# A helical minibinder on the BRCT domain of a DNA ligase

The starting design is an 85-residue helical minibinder that lays its second and third helices, and the loop between them, against the BRCT domain of DNA ligase from Thermosipho africanus.

Target: KKSSKLAGLTFVITGKFNSFTREEVKEIIEKLGGKVTNTVSSKTDYLLVGEKPGSKYQKALELGVKIINEDEFKKMIID

Starting binder: SEEEEEERRRLRRIVRILMRILRNILRYMRRAGGIPRSLHIMGIYIFYDLEEVRDNPYTLREIRESIREIIQNIRNLIRLIRRAQ

Structure prediction before any mutation:
């Protein structure tokens, strides 16, 4: 059962991934109870970064938002 | 719906205009000389933001939010370029 693993966590997604499309990542996060937003803020728990990230990467560094890559995300969603 | 399709076309046009503006800014920075590399990189990141909006199936709300944020970043970039000169 996986419906609440990411409950209460807010993600922002940027860049391109090898294993997933952006929509697939969004769907996985939402299915596990997480929330996906477009804007990095102090309420953001994770910035999920693929290749060629935009300005959101720098915003996350400035705000101290935890940055994770595709491999770290895969580990997070495994039972 | 017809209204959603029309709004999507409008927002996509805005994205194209912003990409053109940003390409001109990037070109300006290369020609001007003396512009810090950090501002060049900032411009490249904003261009990646625009490509991300262009290339992904965003909802209308997500596109509007992204455009607003990108415009703010472009305005900030322009201000920083002027300050550097």
């Amino acid at each position: 059962k996986k419906s609440s693993k990411l409950a209460g966590l807010t993600f922002v997604i940027t860049g391109k991934f090898n294993s997933f499309t952006r929509e697939e990542v969004k769907e996985i996060i939402e299915k596990l109870g997480g929330k996906v937003t477009n804007t990095v803020s102090s309420k953001t728990d994770y910035l999920l970064v693929g290749e060629k990230p935009g300005s959101k990467y720098q915003k996350a560094l400035e705000l101290g938002v935890k940055i994770i890559n595709e491999d770290e995300f895969k580990k997070m969603i495994i039972d | 719906s017809e209204e959603e399709e029309e709004e999507r076309r409008r927002l996509r046009r805005i994205v194209r205009i912003l990409m053109r503006i940003l390409r001109n800014i990037l070109r300006y920075m290369r020609r001007a000389g003396g512009i810090p590399r950090s501002l060049h990189i900032m411009g490249i990141y904003i261009f990646y933001d625009l490509e991300e909006v262009r290339d992904n199936p965003y909802t209308l709300r997500e596109i509007r939010e992204s455009i607003r944020e990108i415009i703010q970043n472009i305005r900030n970039l322009i201000r920083l370029i002027r300050r550097a000169q």

The binder's second helix runs along the target's loop and helix start at Lys52 to Ser55. The connecting loop rests on target Arg22 and Glu23, while the third helix reaches target Lys26, Asn38, Thr39 and Ser55.

However plausible they look, all structures and binding effects here are computed, not measured. Each variant carries substitutions in the binder and is compared with the parent sequence, the best design up to that point.

## The second helix and its flanking contacts

In Y48I/Y58W/E65I, the binder gives up Tyr48, which lies against target Lys52 and Pro53; Tyr58, which rests on target Arg22; and Glu65, which grazes target Asn38. Should these substitutions be made, recognition is predicted to deteriorate sharply. No reliable pose emerges, so the loss cannot be traced to any one of them.

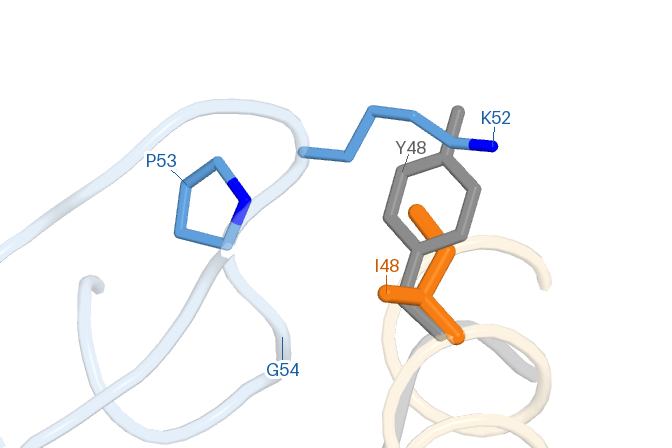
Y48I, overlaid on the parent's pose near target Lys52, Pro53 and Gly54, with the old side chain gray, the new one orange and target residues blue. The close-ups each come from a single predicted structure, whose polar contacts are dashed; the text counts only contacts that most of the models share.

E52D/E69L/N73F replaces binder Glu52, hydrogen-bonded to target Thr14; Glu69, lying against target Thr39; and Asn73, hydrogen-bonded to target Ser55. The computed outcome is a binder likely far looser than the parent. Its placement is uncertain, but shortening one hydrogen-bonding side chain and making another nonpolar could leave target hydroxyls without partners.

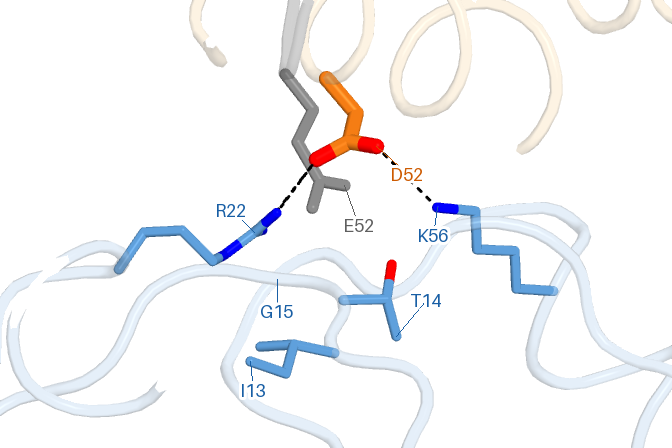
E52D beside target Thr14, Gly15 and Arg22.

Y48W enlarges the binder ring that covers target Lys52 and Pro53. Carrying it, the binder is predicted to be essentially unchanged in binding, and the parent stays. Trp48 lies against target Lys52 and Gly54, and binder Glu69 gains a hydrogen bond to target Thr39. The larger ring seems merely to trade one surface contact for another.

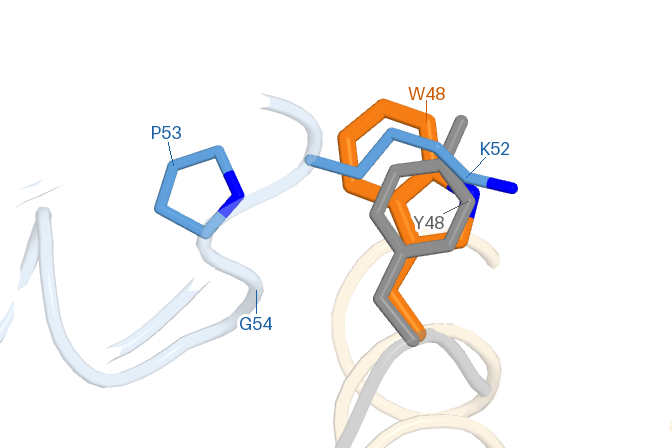
Y48W beside target Lys52, Pro53 and Gly54.

E52Y/D55E/Y58L alters binder Glu52, the partner of target Thr14; Asp55, which has no steady contact; and Tyr58, on target Arg22. On evaluation, this binder is predicted to bind much more weakly than the parent. The model cannot place it with confidence. Crowding at 52 and loss of the ring at 58 are both possible causes.

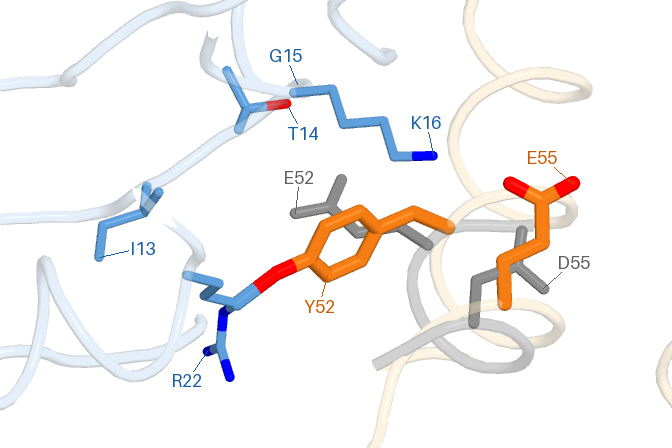
E52Y and D55E near target Thr14, Gly15, Lys16 and Arg22.

Y48N puts a small amide in place of the ring on target Lys52 and Pro53. Should it be made, recognition is expected to improve greatly, and this variant becomes the parent. Asn48 still lies against both residues and now hydrogen-bonds to their backbone. Binder Tyr45, already on target Gly54 and Ser55, adds Pro53 and Tyr57, while binder Glu69 bonds to target Thr39. A loop often exposes carbonyl oxygens, and a short amide donor probably satisfies them while letting the helix settle closer.

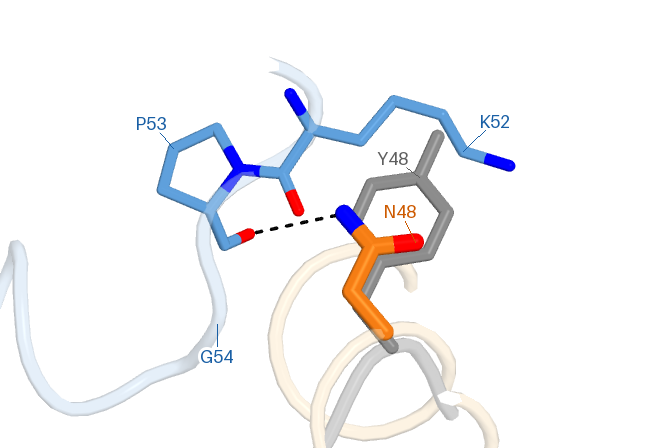
Y48N beside target Lys52, Pro53 and Gly54.

## Contacts around target Gly15, Lys26 and Asn38

In E52M/D55S/E62K, binder Glu52 starts out bonded to target Thr14 and the Gly15 backbone, Asp55 brushes target Lys16, and Glu62 forms a salt bridge with target Lys26. The predicted result is a far looser binder. No dependable pose is found. Lysine at 62 would bring like charges together, and methionine at 52 cannot replace the polar bonds, though neither effect is isolated.

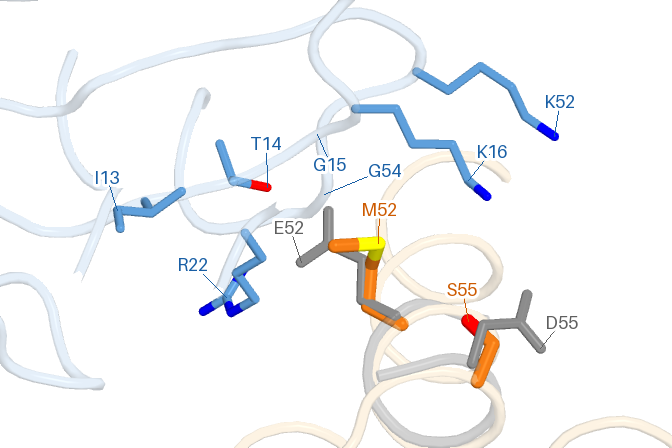
E52M and D55S, overlaid on the parent's pose near target Thr14, Gly15 and Lys16.

E52Q/Y58F/S66D changes that same Glu52, along with Tyr58 on target Arg22 and Ser66, which hydrogen-bonds to target Asn38. Carrying these, the binder is predicted to be improved in binding, and all three pass into the parent sequence. Gln52 bonds to the backbone of target Gly15 and Lys52, and Phe58 stays on Arg22. Asp66 keeps the Asn38 bond and adds a salt bridge to target Lys56, although the bridge from binder Glu62 to target Lys26 disappears. The new charge pair and the amide donor are both plausible contributors.

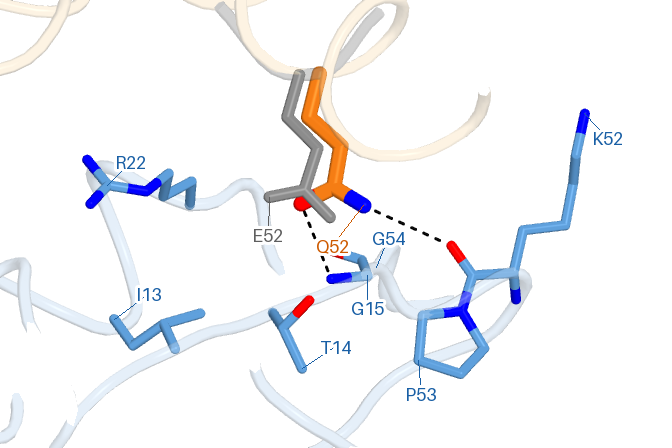
E52Q among target Thr14, Gly15, Lys52 and Pro53.

## The target loop at Lys52 and Pro53

M42S/N48D/E51D replaces binder Met42, which grazes target Gln58; Asn48, bonded to the loop backbone; and Glu51, paired with target Lys52. When evaluated, this binder is expected to bind much more weakly. Ser42 still only grazes Gln58, Asp48 scarcely meets target Lys52 and Gly54, and Asp51 loses the salt bridge. Binder Tyr45 leaves target Pro53, though Gln52 gains a bond to target Thr14. Aspartate probably fails at 48 because it cannot donate to a carbonyl, and at 51 because it is too short.

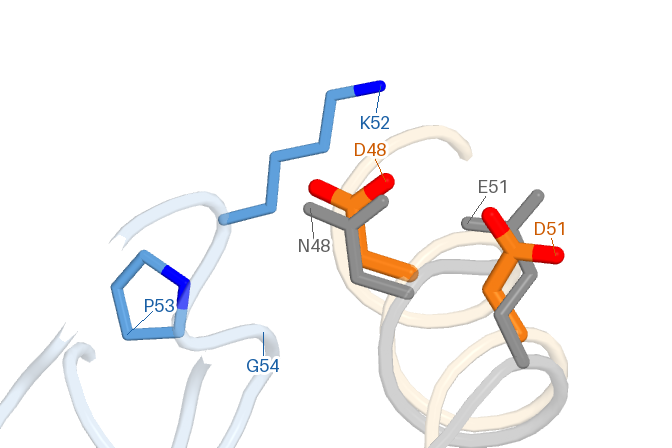
N48D and E51D beside target Lys52, Pro53 and Gly54.

N48M exchanges the amide bonded to target Lys52 and Pro53 for a flexible nonpolar chain. Should it be made, recognition is predicted to deteriorate greatly. The pose shifts, leaving Met48 only brushing target Gly54, Ser55 and Gln58. Binder Tyr45 loses target Pro53, Gly54 and Tyr57 and bonds instead to the target's Glu62, while binder Gln52 picks up target Thr14 and Pro53. The backbone bonds of Asn48 appear to hold the helix in register.

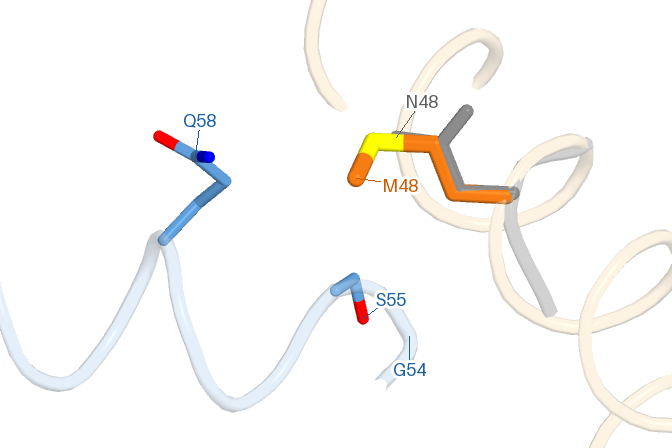
N48M near target Gly54, Ser55 and Gln58, with the parent binder overlaid on the variant's pose.

## The third helix and the patch around target Ser55

I71R places a charge at a third-helix position with no steady target contact. The computed outcome is a binder likely on par with the parent, which is retained. Arg71 makes no steady contact either. The bridge between binder Glu62 and target Lys26 reappears, without evident benefit.

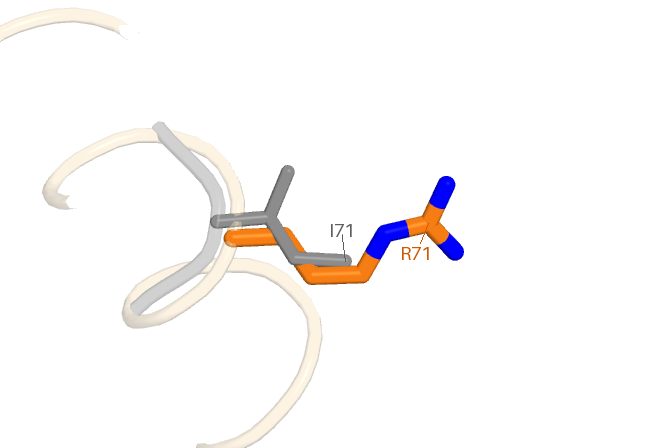
I71R, with no target residue close enough to be drawn.

Y45N/D49S/E69R replaces binder Tyr45, which spreads over target Pro53, Gly54, Ser55, Tyr57 and Gln58; Asp49, bonded to the side chain and backbone of target Ser55; and Glu69, now just touching target Thr39. With these substitutions, predicted binding is severely impaired. The variant has no trustworthy pose, perhaps because a broad ring contact and a polar anchor are removed together.

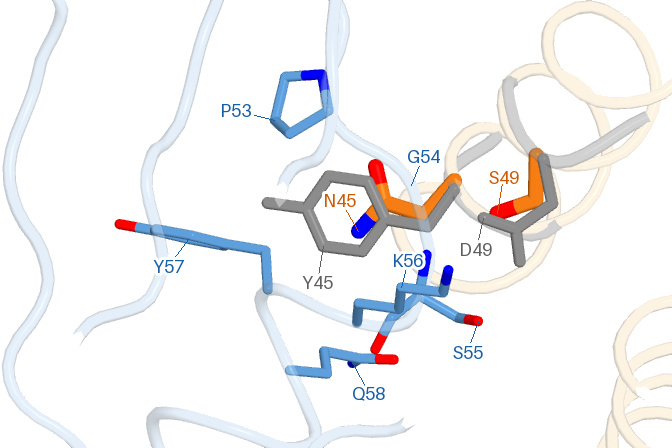
Y45N and D49S, overlaid on the parent's pose along target Pro53 to Gln58.

N48E substitutes a longer, charged side chain for the amide on target Lys52 and Pro53. On evaluation, this binder is predicted to bind far more weakly. Glu48 lies against target Lys52 and Gly54 and bonds to the Gly54 backbone, while binder Tyr45 loses target Pro53, Tyr57 and Gln58. New links from binder Gln52 to target Thr14 and binder Glu62 to target Lys26 do not compensate. Like aspartate, glutamate lacks the donor that this site seems to favor.

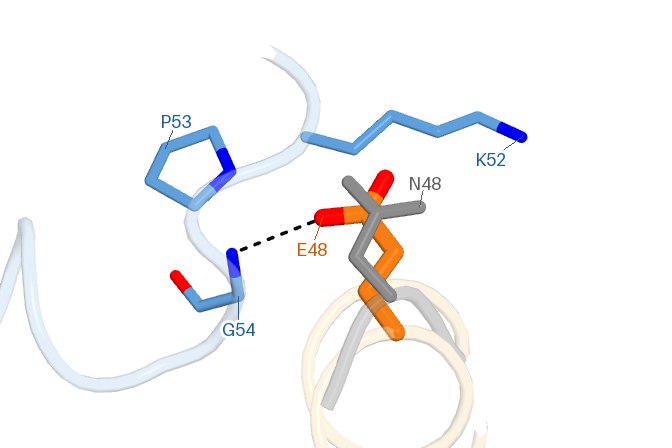
N48E beside target Lys52, Pro53 and Gly54.

Y45W/N56K/D66E alters the broadly packed binder Tyr45; Asn56, which skims target Arg22; and Asp66, engaged with target Asn38 and Lys56. Should these be made, recognition is expected to deteriorate sharply. No pose is convincing. Extra bulk at 45, a positive charge near Arg22 and extra length at 66 could each be responsible.

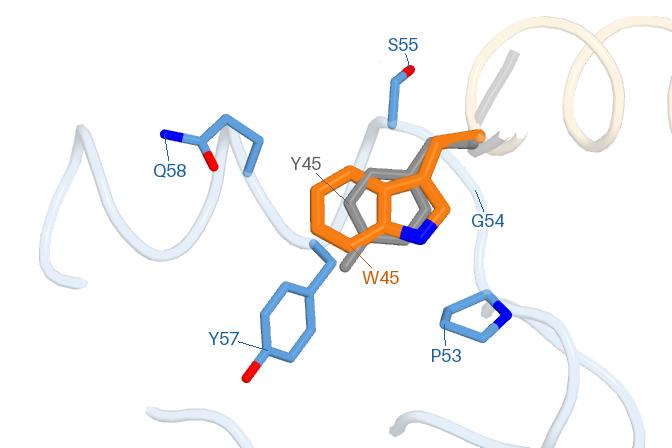
Y45W beside target Pro53, Gly54, Ser55, Tyr57 and Gln58.

## Behind the binding face

L22I/I44Q/V53I changes Leu22 in the binder's first helix and Ile44 and Val53 in its second, none in steady contact with the target. The predicted outcome is a binder likely tighter than the parent, and all three are carried forward. The new residues make no steady contact either. Binder Glu62 regains its bridge to target Lys26, and Gln52 loses its backbone bonds to target Gly15 and Lys52. These contacts do not explain the gain, which may come from packing within the binder.

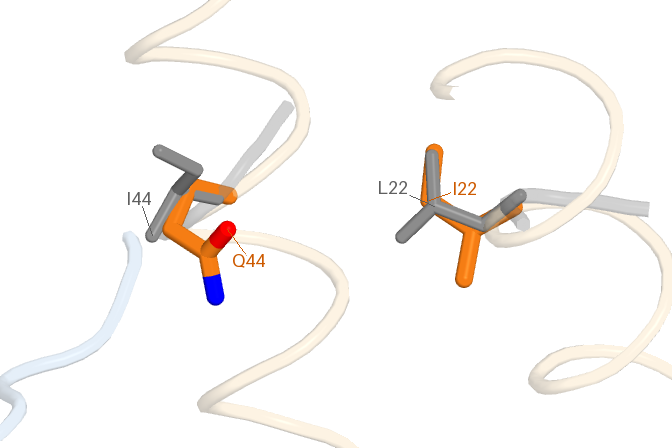
L22I and I44Q, with no target residue close enough to be drawn.

## Polar and charged contacts across the interface

N48M/F58S/E62D replaces binder Asn48, now bonded to the backbone of target Pro53; Phe58, on target Arg22; and Glu62, which bridges to target Arg22 and Lys26 and contacts Asn38. Carrying them, the binder is predicted to be heavily impaired in binding. Its position is unresolved. N48M was already costly alone, and losing the ring and shortening the acid may add to the harm.

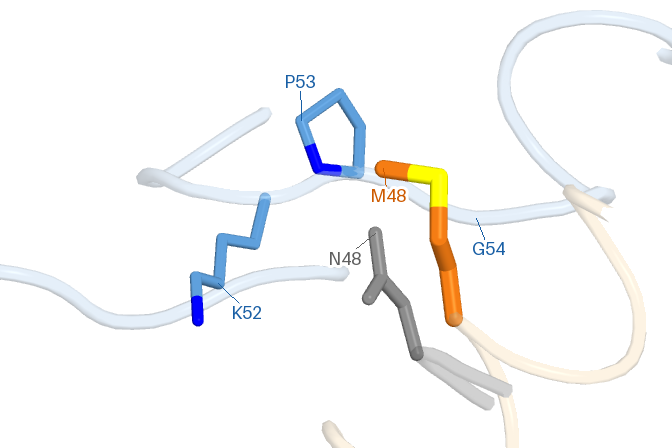
N48M beside target Lys52, Pro53 and Gly54.

D49N neutralizes the binder carboxylate that lies against target Gly54 and Ser55 and bonds to the serine's hydroxyl and backbone. When evaluated, this binder is expected to bind much more weakly. A nearly identical shape yields no reliable pose. Ser55 begins a target helix, where exposed backbone NH groups and a partial positive charge favor an anion, so the charge and paired acceptor oxygens of Asp49 probably matter.

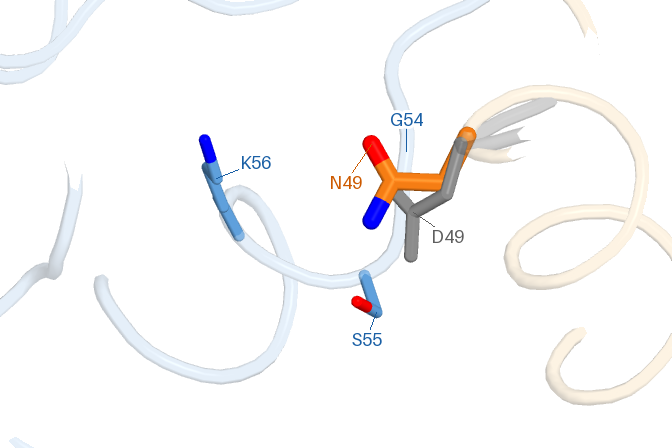
D49N, overlaid on the parent's pose near target Gly54, Ser55 and Lys56.

N48L/Q52Y/F58W changes binder Asn48 on target Lys52 and Pro53, Gln52 against target Gly15, and Phe58 on target Arg22. Should these be made, recognition is predicted to deteriorate greatly. The model settles on no credible pose. Leucine cannot make the backbone bond, and the larger rings may crowd the surface, but their effects are inseparable here.

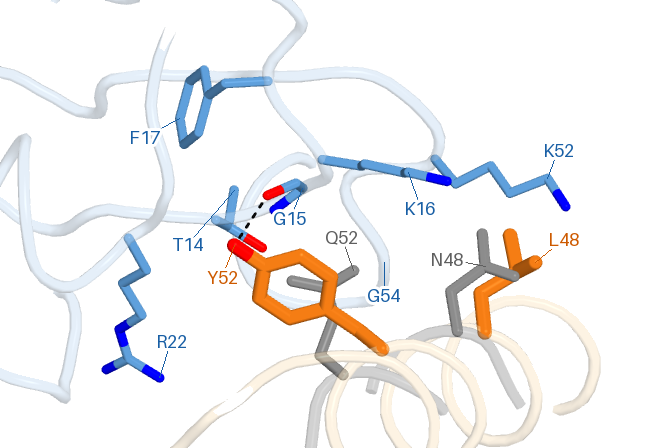
Q52Y and N48L near target Thr14, Gly15, Lys52 and Gly54.

M42K/E51R/E65V replaces binder Met42, grazing target Gln58; Glu51, paired with target Lys52; and Glu65, now hydrogen-bonded to target Asn38. The computed outcome is a binder likely far looser than the parent. Arg51 puts a positive charge next to Lys52, and Val65 only skims target Asn38 and Thr39. That repulsion and the lost bond probably outweigh new hydrogen bonds from binder Lys42, Gln52 and Glu69 to target Gln58, Gly15 and Thr39, respectively.

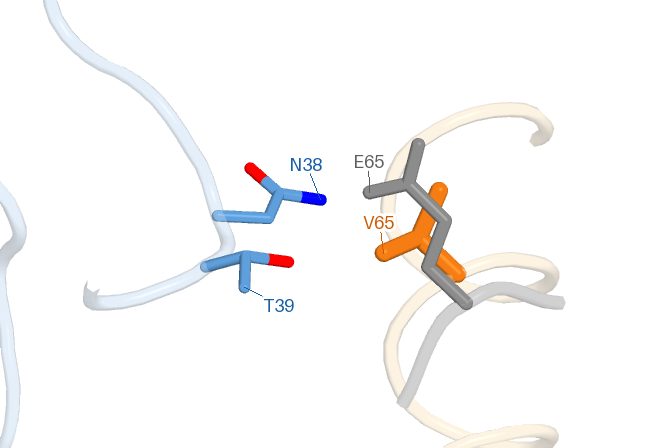
E65V beside target Asn38 and Thr39.

## The interface as a whole

The best design carries L22I/I44Q/Y48N/E52Q/V53I/Y58F/S66D. It is predicted to bind far better than the starting design, with a confidently modelled interface.

Final binder: SEEEEEERRRLRRIVRILMRIIRNILRYMRRAGGIPRSLHIMGQYIFNDLEQIRDNPFTLREIREDIREIIQNIRNLIRLIRRAQ

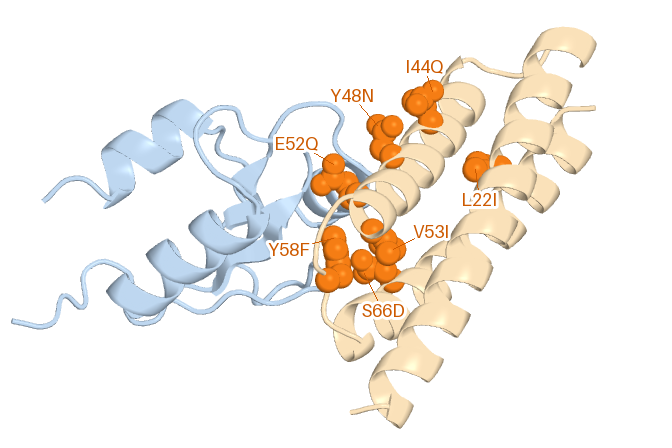
The final complex, with the target pale blue, the binder pale orange and side chains that differ from the start as orange spheres.

The predictions favor a binder that reads the target's backbone from Lys52 to Ser55. The clearest preferences, each shown by single substitutions, are a short neutral amide at binder position 48 and a carboxylate, aspartate, at 49. Beside them, Tyr45 covers target Pro53, Gly54, Ser55, Tyr57 and Gln58, and Asn73 bonds to target Ser55.

Around this core, on evidence from combined substitutions, the predictions favor acids facing the target's basic residues: binder Glu51 for Lys52, Glu62 for Arg22 and Lys26, and Asp66 for Lys56. They also favor polar partners for target Asn38 at binder positions 65 and 66, glutamine at 52 against target Gly15, and a phenyl-sized ring at 58 on target Arg22.

They disfavor an acid or methionine at 48, where large rings also fall well short of asparagine, and an amide at 49. Less certainly, they argue against positive charges at 51 or 62, shorter acids at those positions, and bulky nonpolar or aromatic residues at 52.